# Editing a nanobody against a CENP-V/GFA domain-containing protein

The target was a CENP-V/GFA domain-containing protein from *Penicillium*: MPAGSCFCKNVRVEYDGEPIVTALCHCIDCRKLTGGLYSYNFLVNTADLRITGNPKAVPKSADSGNSIKNYFCPDCGTPLYGHKLTSSGEPDEATVLRAGILDDVDVIQQQIPGVELYTARRICWVKPFEEAIQSEGMLPAR

The starting nanobody, numbered sequentially along its chain, was: QVQLQESGGGLVQAGGSLRLSCAASGSVSSNNLMGWYRQAPGKQREFVAISVSRYVIYAGSVKGRFTISRDNAKNTVYLQMNSLEPEDTAVYYCNVRKGRDNYWGQGTQVTVSA

Folding the sequences together gives this model.
Amino acid sequence: MPAGSCFCKNVRVEYDGEPIVTALCHCIDCRKLTGGLYSYNFLVNTADLRITGNPKAVPKSADSGNSIKNYFCPDCGTPLYGHKLTSSGEPDEATVLRAGILDDVDVIQQQIPGVELYTARRICWVKPFEEAIQSEGMLPAR
Amino acid sequence: QVQLQESGGGLVQAGGSLRLSCAASGSVSSNNLMGWYRQAPGKQREFVAISVSRYVIYAGSVKGRFTISRDNAKNTVYLQMNSLEPEDTAVYYCNVRKGRDNYWGQGTQVTVSA
């Protein structure tokens, strides 16, 4: 069962099985949320995700009109995961997990990026991952 | 191990429609990427569409004209191609990605005449 934690280890995460999607995301929010040039995310089923500790939620309304919550360690500030909210205010069926917090590097190395999102915003000297599907926007739900 | 069998290619006039099918044998789950790539003569193979779980992604050139669908019980992915243009002429390949492993079909020819 893949597992990880924030920098100070006060918040821990685990998930069952394999991610639904593995994605590099070049959107502005990912740069601001992580402080990196892009984020590497594992999209997992929310029902398969287990959280130990008390992460802090930071709400945001996306440009698409969706409500989003992003979760951070309240002590060390590590960005951990986020999800959209349904119209009833419940977490979406999928949660975006920041892959870099996982403890086992082999999990990260075996789960190479399947897609890159918001590729029009990719910093110009960062090269595309050739094996990934290149998408100008986010993943549309069916 | 995954084996892929495409079908449904052929010759069609511009503006016409075709439906491609790809049946996978072996262990494939809804969390594996299944989709379509194509390769026109003298060009590199290019992404067309993928399906994973409840998500789909289309290449910009086919968005609105092509529809990918997936029947997980049959391990089969479909590509409905409408409003075909001569530029859609290519060999269409089915693809399954399981982590780092890529599986490809033999391809099916689609030819769109003016």
């Amino acid at each position: 069962m893949p597992a990880g934690s924030c920098f100070c280890k006060n918040v821990r995460v685990e998930y069952d099985g394999e991610p639904i999607v593995t994605a590099l995301c070049h959107c502005i929010d990912c740069r601001k949320l992580t402080g990196g040039l892009y984020s590497y995310n594992f999209l997992v089923n929310t029902a398969d995700l287990r959280i130990t500790g008390n992460p802090k939620a930071v709400p945001k309304s996306a440009d698409s009109g969706n409500s989003i919550k992003n979760y951070f360690c309240p002590d060390c500030g590590t960005p951990l995961y986020g999800h959209k909210l349904t119209s009833s205010g419940e977490p979406d069926e999928a949660t975006v997990l920041r892959a870099g917090i996982l403890d086992d590097v082999d999990v990260i190395q075996q789960q190479i990026p399947g897609v890159e999102l918001y590729t029009a915003r990719r910093i110009c000297w960062v090269k595309p991952f050739e094996e990934a599907i290149q998408s100008e926007g986010m993943l549309p739900a069916r | 191990q995954v084996q892929l069998q495409e079908s449904g290619g052929g010759l069609v006039q511009a503006g016409g429609s075709l439906r491609l099918s790809c049946a996978a044998s072996g262990s494939v789950s809804s969390n594996n990427l299944m989709g379509w790539y194509r390769q026109a003569p003298g060009k590199q193979r290019e992404f067309v569409a993928i399906s994973v779980s409840r998500y789909v992604i289309y290449a910009g050139s086919v968005k609105g004209r092509f529809t990918i669908s997936r029947d997980n019980a049959k391990n089969t992915v479909y590509l409905q191609m409408n409003s075909l243009e001569p530029e859609d002429t290519a060999v269409y390949y089915c693809n399954v990605r399981k982590g780092r492993d890529n599986y490809w079909g033999q391809g099916t020819q689609v030819t769109v005449s003016a």

All structures and effects on binding described here were computed, not measured.

## The CDR loops

Round 1 made V56A in CDR2. The starting design had no reliable placement on the target, so Val56 had no assignable contacts. The edit was predicted to be neutral and was not kept. The placement remained uncertain.

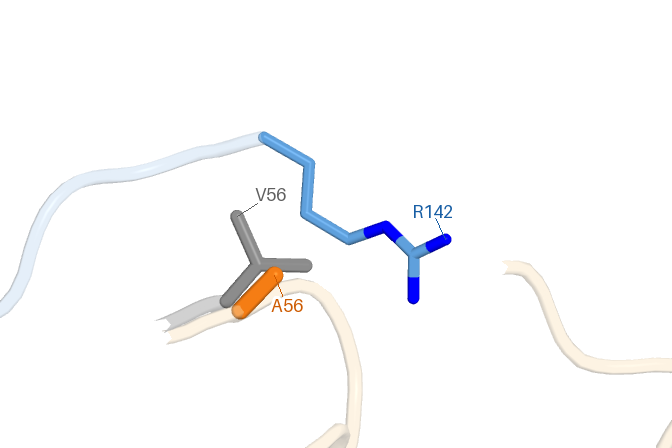
V56A near target Arg142, with the old side chain gray, the new one orange and target residues blue. In every panel, a dashed line is a polar contact in that particular model; some don't hold up in repeat predictions, and the text doesn't count them.

Round 2 made G99K in CDR3, where the glycine likewise had no known partner. Predicted binding was about the same, and the starting sequence remained the working design. Again, no dependable model of the complex emerged.

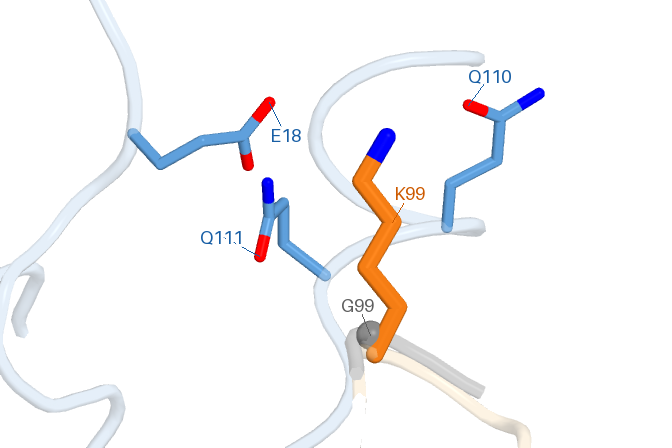
G99K with target Glu18, Gln110 and Gln111.

Round 3 combined L33F+S53W+V56A, at three positions without assignable contacts. This variant was expected to be a stronger binder and became the working design. It adopted a defined pose, with Phe33 of CDR1 against target Gly114 and Ile133. Binder Trp53 lay on target Ile20, Leu43, Glu93 and Ala94, its backbone hydrogen-bonding to Arg142. Binder Ala56 touched the same arginine and formed a main-chain hydrogen bond with target Pro140. The new rings plausibly buried more nonpolar surface, although no single edit could be credited.

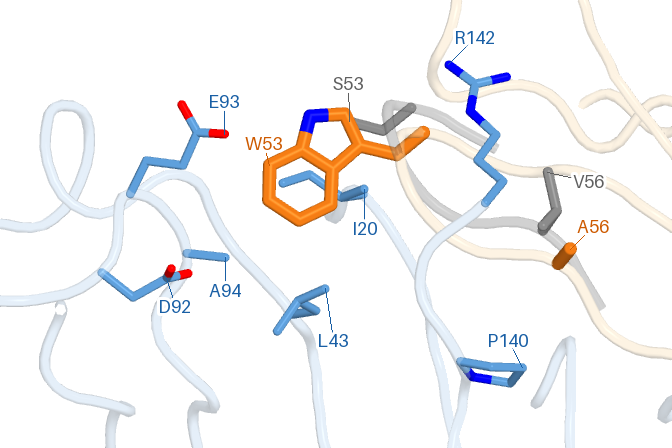
S53W+V56A with target Ile20, Leu43, Glu93, Ala94, Pro140 and Arg142.

Round 4 introduced Y55F+G99K. Binder Tyr55 had rested on target Leu43 and Leu139, while Gly99 had no persistent contact. The pair was predicted to be beneficial and was carried forward. Phe55 kept both leucine contacts, and Lys99 formed a salt bridge with target Glu18. Removing the hydroxyl may have suited the nonpolar leucines, and the previously neutral lysine edit may have needed an established pose to contribute.

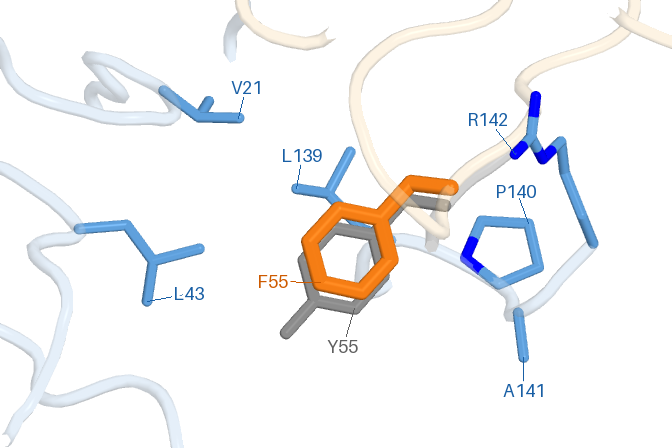
Y55F with target Val21, Leu43 and Leu139.

## CDR2 and the target's strands and C-terminal tail

Round 5 made F55S, removing the ring that lay on target Leu43 and Leu139. The variant was predicted to bind worse and was set aside. Ser55 still touched target Leu139 and hydrogen-bonded to the Pro140 backbone, but it no longer reached Leu43, and binder Ala56 lost its own bond to that proline. The new polar bond, even with some added packing elsewhere, apparently could not replace the ring.

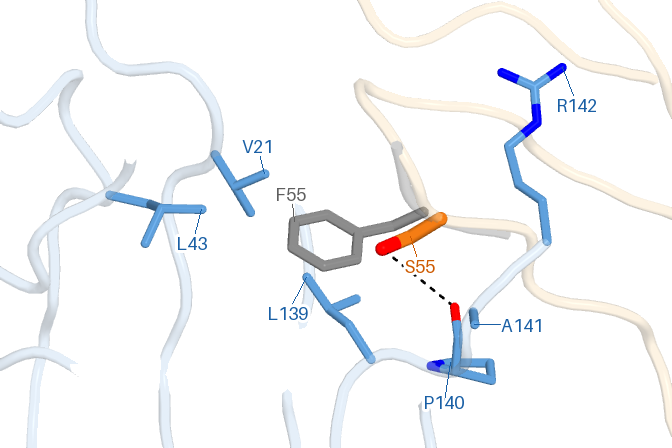
F55S with target Leu43, Leu139 and Pro140.

Round 6 replaced the same leucine-facing ring through F55V. A far weaker binder was expected, so Phe55 stayed. The variant could not be placed reliably. Since valine fared worse than serine, hydrophobicity alone seemed insufficient here, and its short, β-branched shape may have fitted poorly.

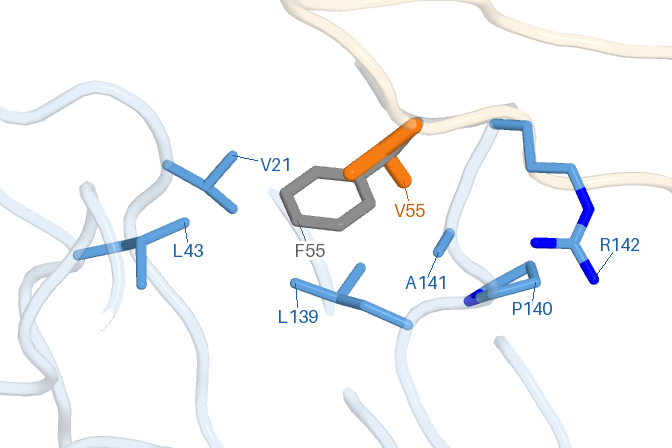
F55V with target Val21, Leu43 and Leu139.

In round 7, I57E changed a residue that touched target Val115, Ile133 and Leu139. The edit was predicted to be beneficial and entered the working design. Glu57 lay against target Ile133 and Pro140 and hydrogen-bonded to Ser135. Binder Phe55 now also reached target Val21, binder Arg100 met target Gln110, and binder Arg70 was no longer near the like-charged target Arg142. Glutamate probably preserved some packing through its methylene groups while offering the serine an acceptor.

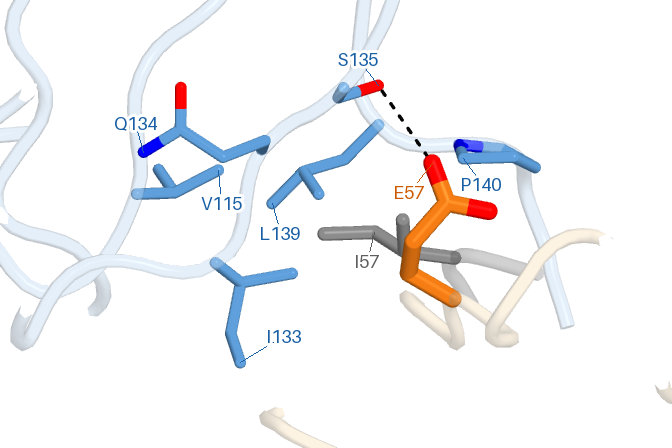
I57E with target Val115, Ile133, Ser135, Leu139 and Pro140.

Round 8 tested W53S+F55Y. Binder Trp53 had covered target Ile20, Leu43, Glu93 and Ala94, and binder Phe55 had touched target Val21, Leu43 and Leu139. Predicted to bind far worse, the variant was discarded. Ser53 retained only the backbone bond to target Arg142, and Tyr55 met only the two leucines. Loss of the broad indole was the likelier cause, since an earlier working design had tolerated tyrosine, but the edits were not separated.

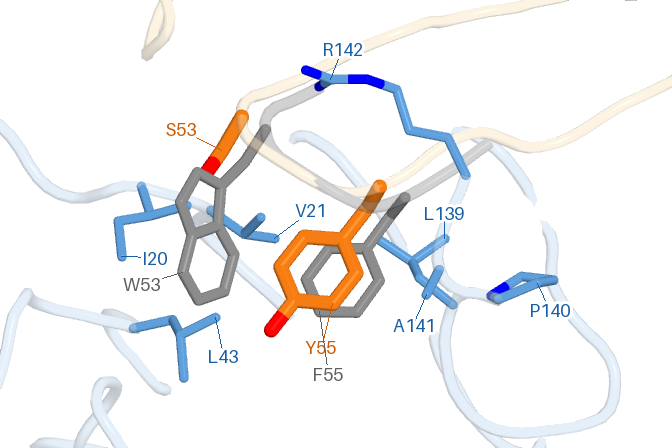
W53S+F55Y with target Ile20, Val21, Leu43 and Leu139.

Round 9 made F55M+A56L+R97W. Binder Phe55 had occupied its nonpolar patch, Ala56 had adjoined target Pro140 and Arg142, and Arg97 of CDR3 had hydrogen-bonded to the backbone of target Glu131. The combination was predicted to be strongly deleterious and was dropped. No trustworthy pose remained, so contacts could not show which edit was responsible.

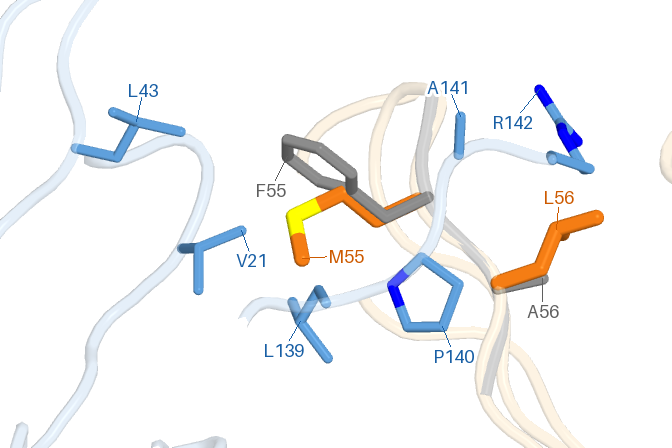
F55M+A56L laid onto the earlier design's pose, with target Val21, Leu43, Leu139, Pro140 and Arg142.

Round 10, W53S+A56V, altered the tryptophan spanning target Ile20, Leu43, Glu93 and Ala94 and the alanine beside the target's tail. This variant was expected to be a much weaker binder and was not retained. Ser53 only grazed target Ile20, and binder Phe55 lost target Val21, whereas Val56 preserved the alanine's contacts. As in round 8, the missing indole offered the simplest explanation.

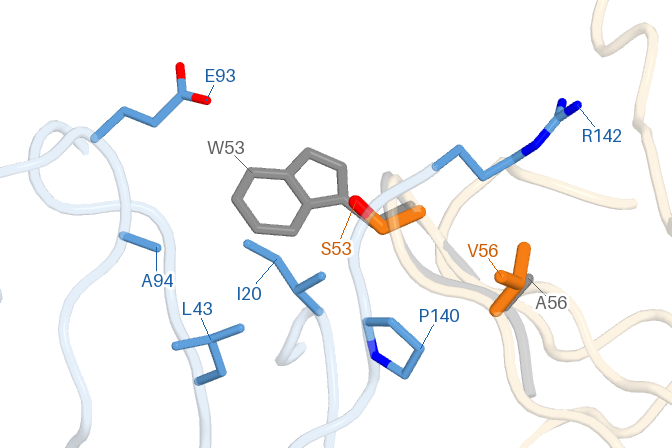
W53S+A56V with target Ile20, Leu43, Glu93, Ala94, Pro140 and Arg142.

## Around target Glu131 and Ile133

Round 11 made R97N alone, replacing the arginine bonded to the backbone of target Glu131. The nanobody was predicted to bind far worse, and Arg97 stayed. Asn97 scarcely reached that glutamate. Binder Phe33 gained contact with target Ile133, but binder Phe47 lost it, Phe55 left target Val21, and the salt bridge from Lys99 to target Glu18 broke. The arginine's bond may therefore have steadied the wider interface.

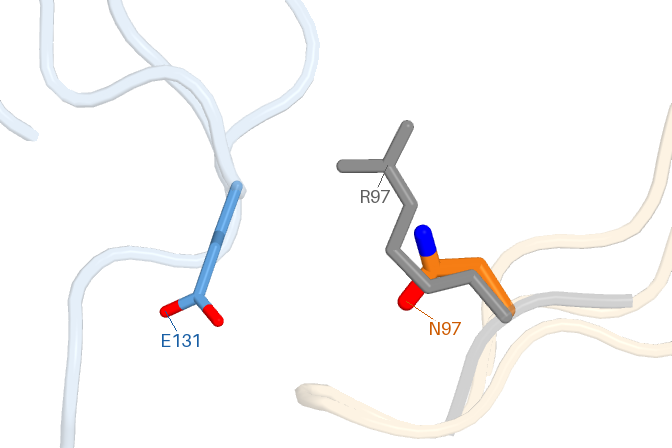
R97N with target Glu131, the old binder laid onto the new pose.

Round 12 paired I50T+N102R. Binder Ile50 had touched target Ile133, while Asn102 of CDR3 lacked a regular partner. Together the edits were predicted to be beneficial, and both were kept. Thr50 maintained the isoleucine contact, and Arg102 hydrogen-bonded to the backbone of target Glu131. That bond was a plausible, though not isolated, source of the gain, which came despite binder Arg70 again approaching target Arg142.

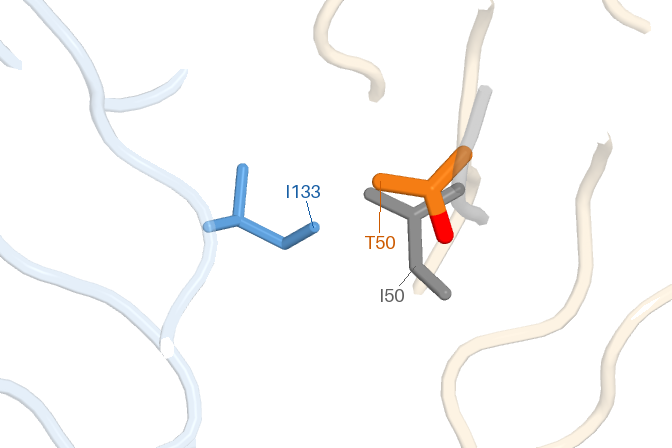
I50T with target Ile133.

Round 13 repeated R97N, with the arginine now bonded to the backbones of target Pro113 and Glu131. The variant was predicted to bind better and became the working design. Asn97 again made only marginal contact with target Glu131, while binder Phe33 gained target Val115. Binder Arg102 had probably made Arg97 dispensable by holding the same glutamate's backbone, although the contacts did not fully explain an improvement.

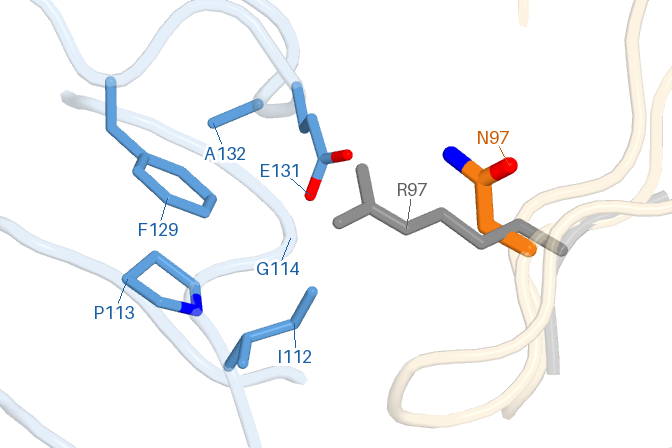
R97N with target Pro113, Gly114 and Glu131.

## The aromatic contacts and their polar neighbours

Round 14 introduced N31W+W53M+A56Q. Binder Asn31 had touched target Ile20, Trp53 had covered target Ile20, Leu43, Glu93 and Ala94, and Ala56 had lain along target Pro140 and Arg142. A far weaker binder was expected, and the edits were rejected. The model gave no reliable placement. Crowding at binder positions 31 and 56 or loss of the indole could each have contributed.

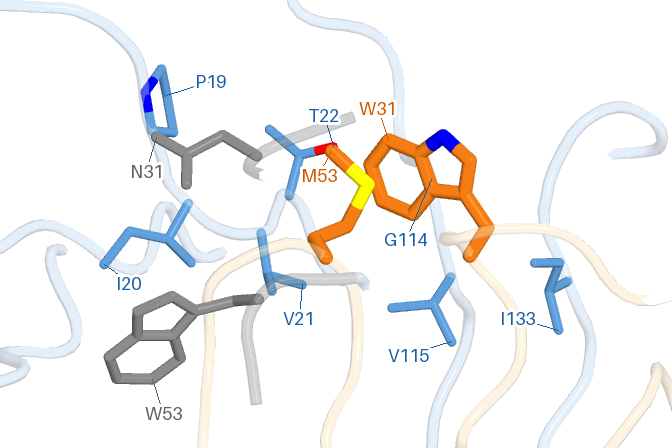
N31W+W53M with target Pro19, Ile20, Val21 and Thr22.

Round 15 made R54G+F55K+K99R. Binder Arg54 had formed salt bridges with target Asp92 and Glu93 and a main-chain bond with Arg142. Phe55 had rested on target Val21, Leu43 and Leu139, and Lys99 had engaged target Glu18 and Gln111. The set was predicted to be severely deleterious and was not adopted. With no credible pose, the cause remained uncertain, but removing salt bridges and placing a charge on a nonpolar patch were both likely costs.

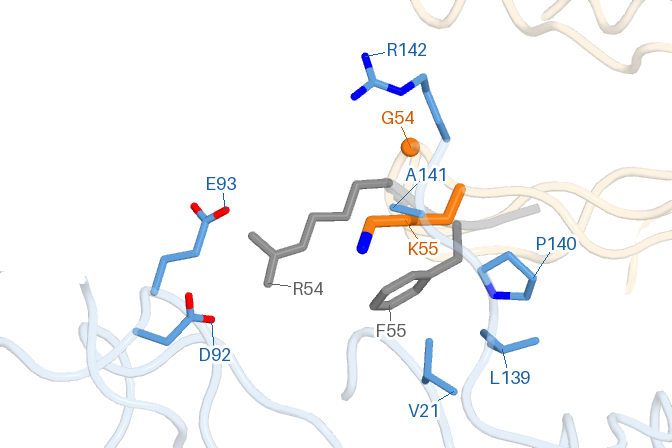
R54G+F55K laid onto the earlier design's pose, with target Val21, Asp92, Glu93, Leu139 and Arg142.

## The interface as a whole

The best design was that of round 13, carrying L33F+I50T+S53W+Y55F+V56A+I57E+R97N+G99K+N102R. It was predicted to bind far better than the starting nanobody, through a confidently modelled interface.

Its sequence was: QVQLQESGGGLVQAGGSLRLSCAASGSVSSNNFMGWYRQAPGKQREFVATSVWRFAEYAGSVKGRFTISRDNAKNTVYLQMNSLEPEDTAVYYCNVNKKRDRYWGQGTQVTVSA

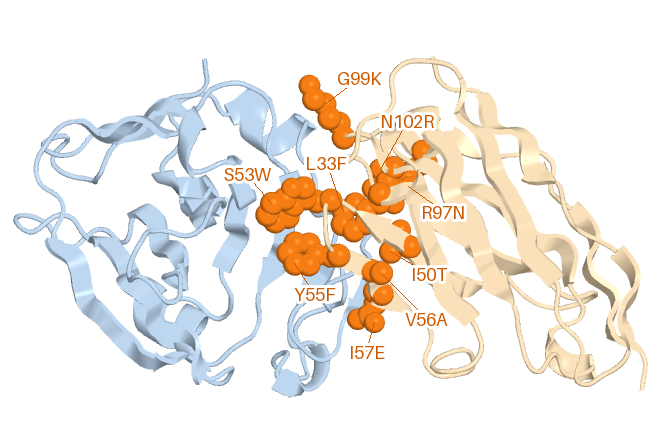
The final complex, with the target pale blue, the binder pale orange and side chains that differ from the start as orange spheres.

The predictions favored an aromatic core in CDR2, with Trp53 over target Ile20, Leu43 and Ala94, and Phe55 over target Val21, Leu43 and Leu139. Binder Phe33, Phe47 and Thr50 formed another cluster around target Ile133, while a small residue at binder position 56 accompanied backbone pairing with the target's tail.

Around this core, the models favored matched polar groups: binder Arg54 with target Asp92 and Glu93, Glu57 with target Ser135, Lys99 with target Glu18, and a CDR3 arginine reaching the backbone of target Glu131, best supplied from position 102. They argued against small side chains at binder position 55, combinations that removed Trp53 or Phe55, and replacing Arg97 before another residue held that backbone.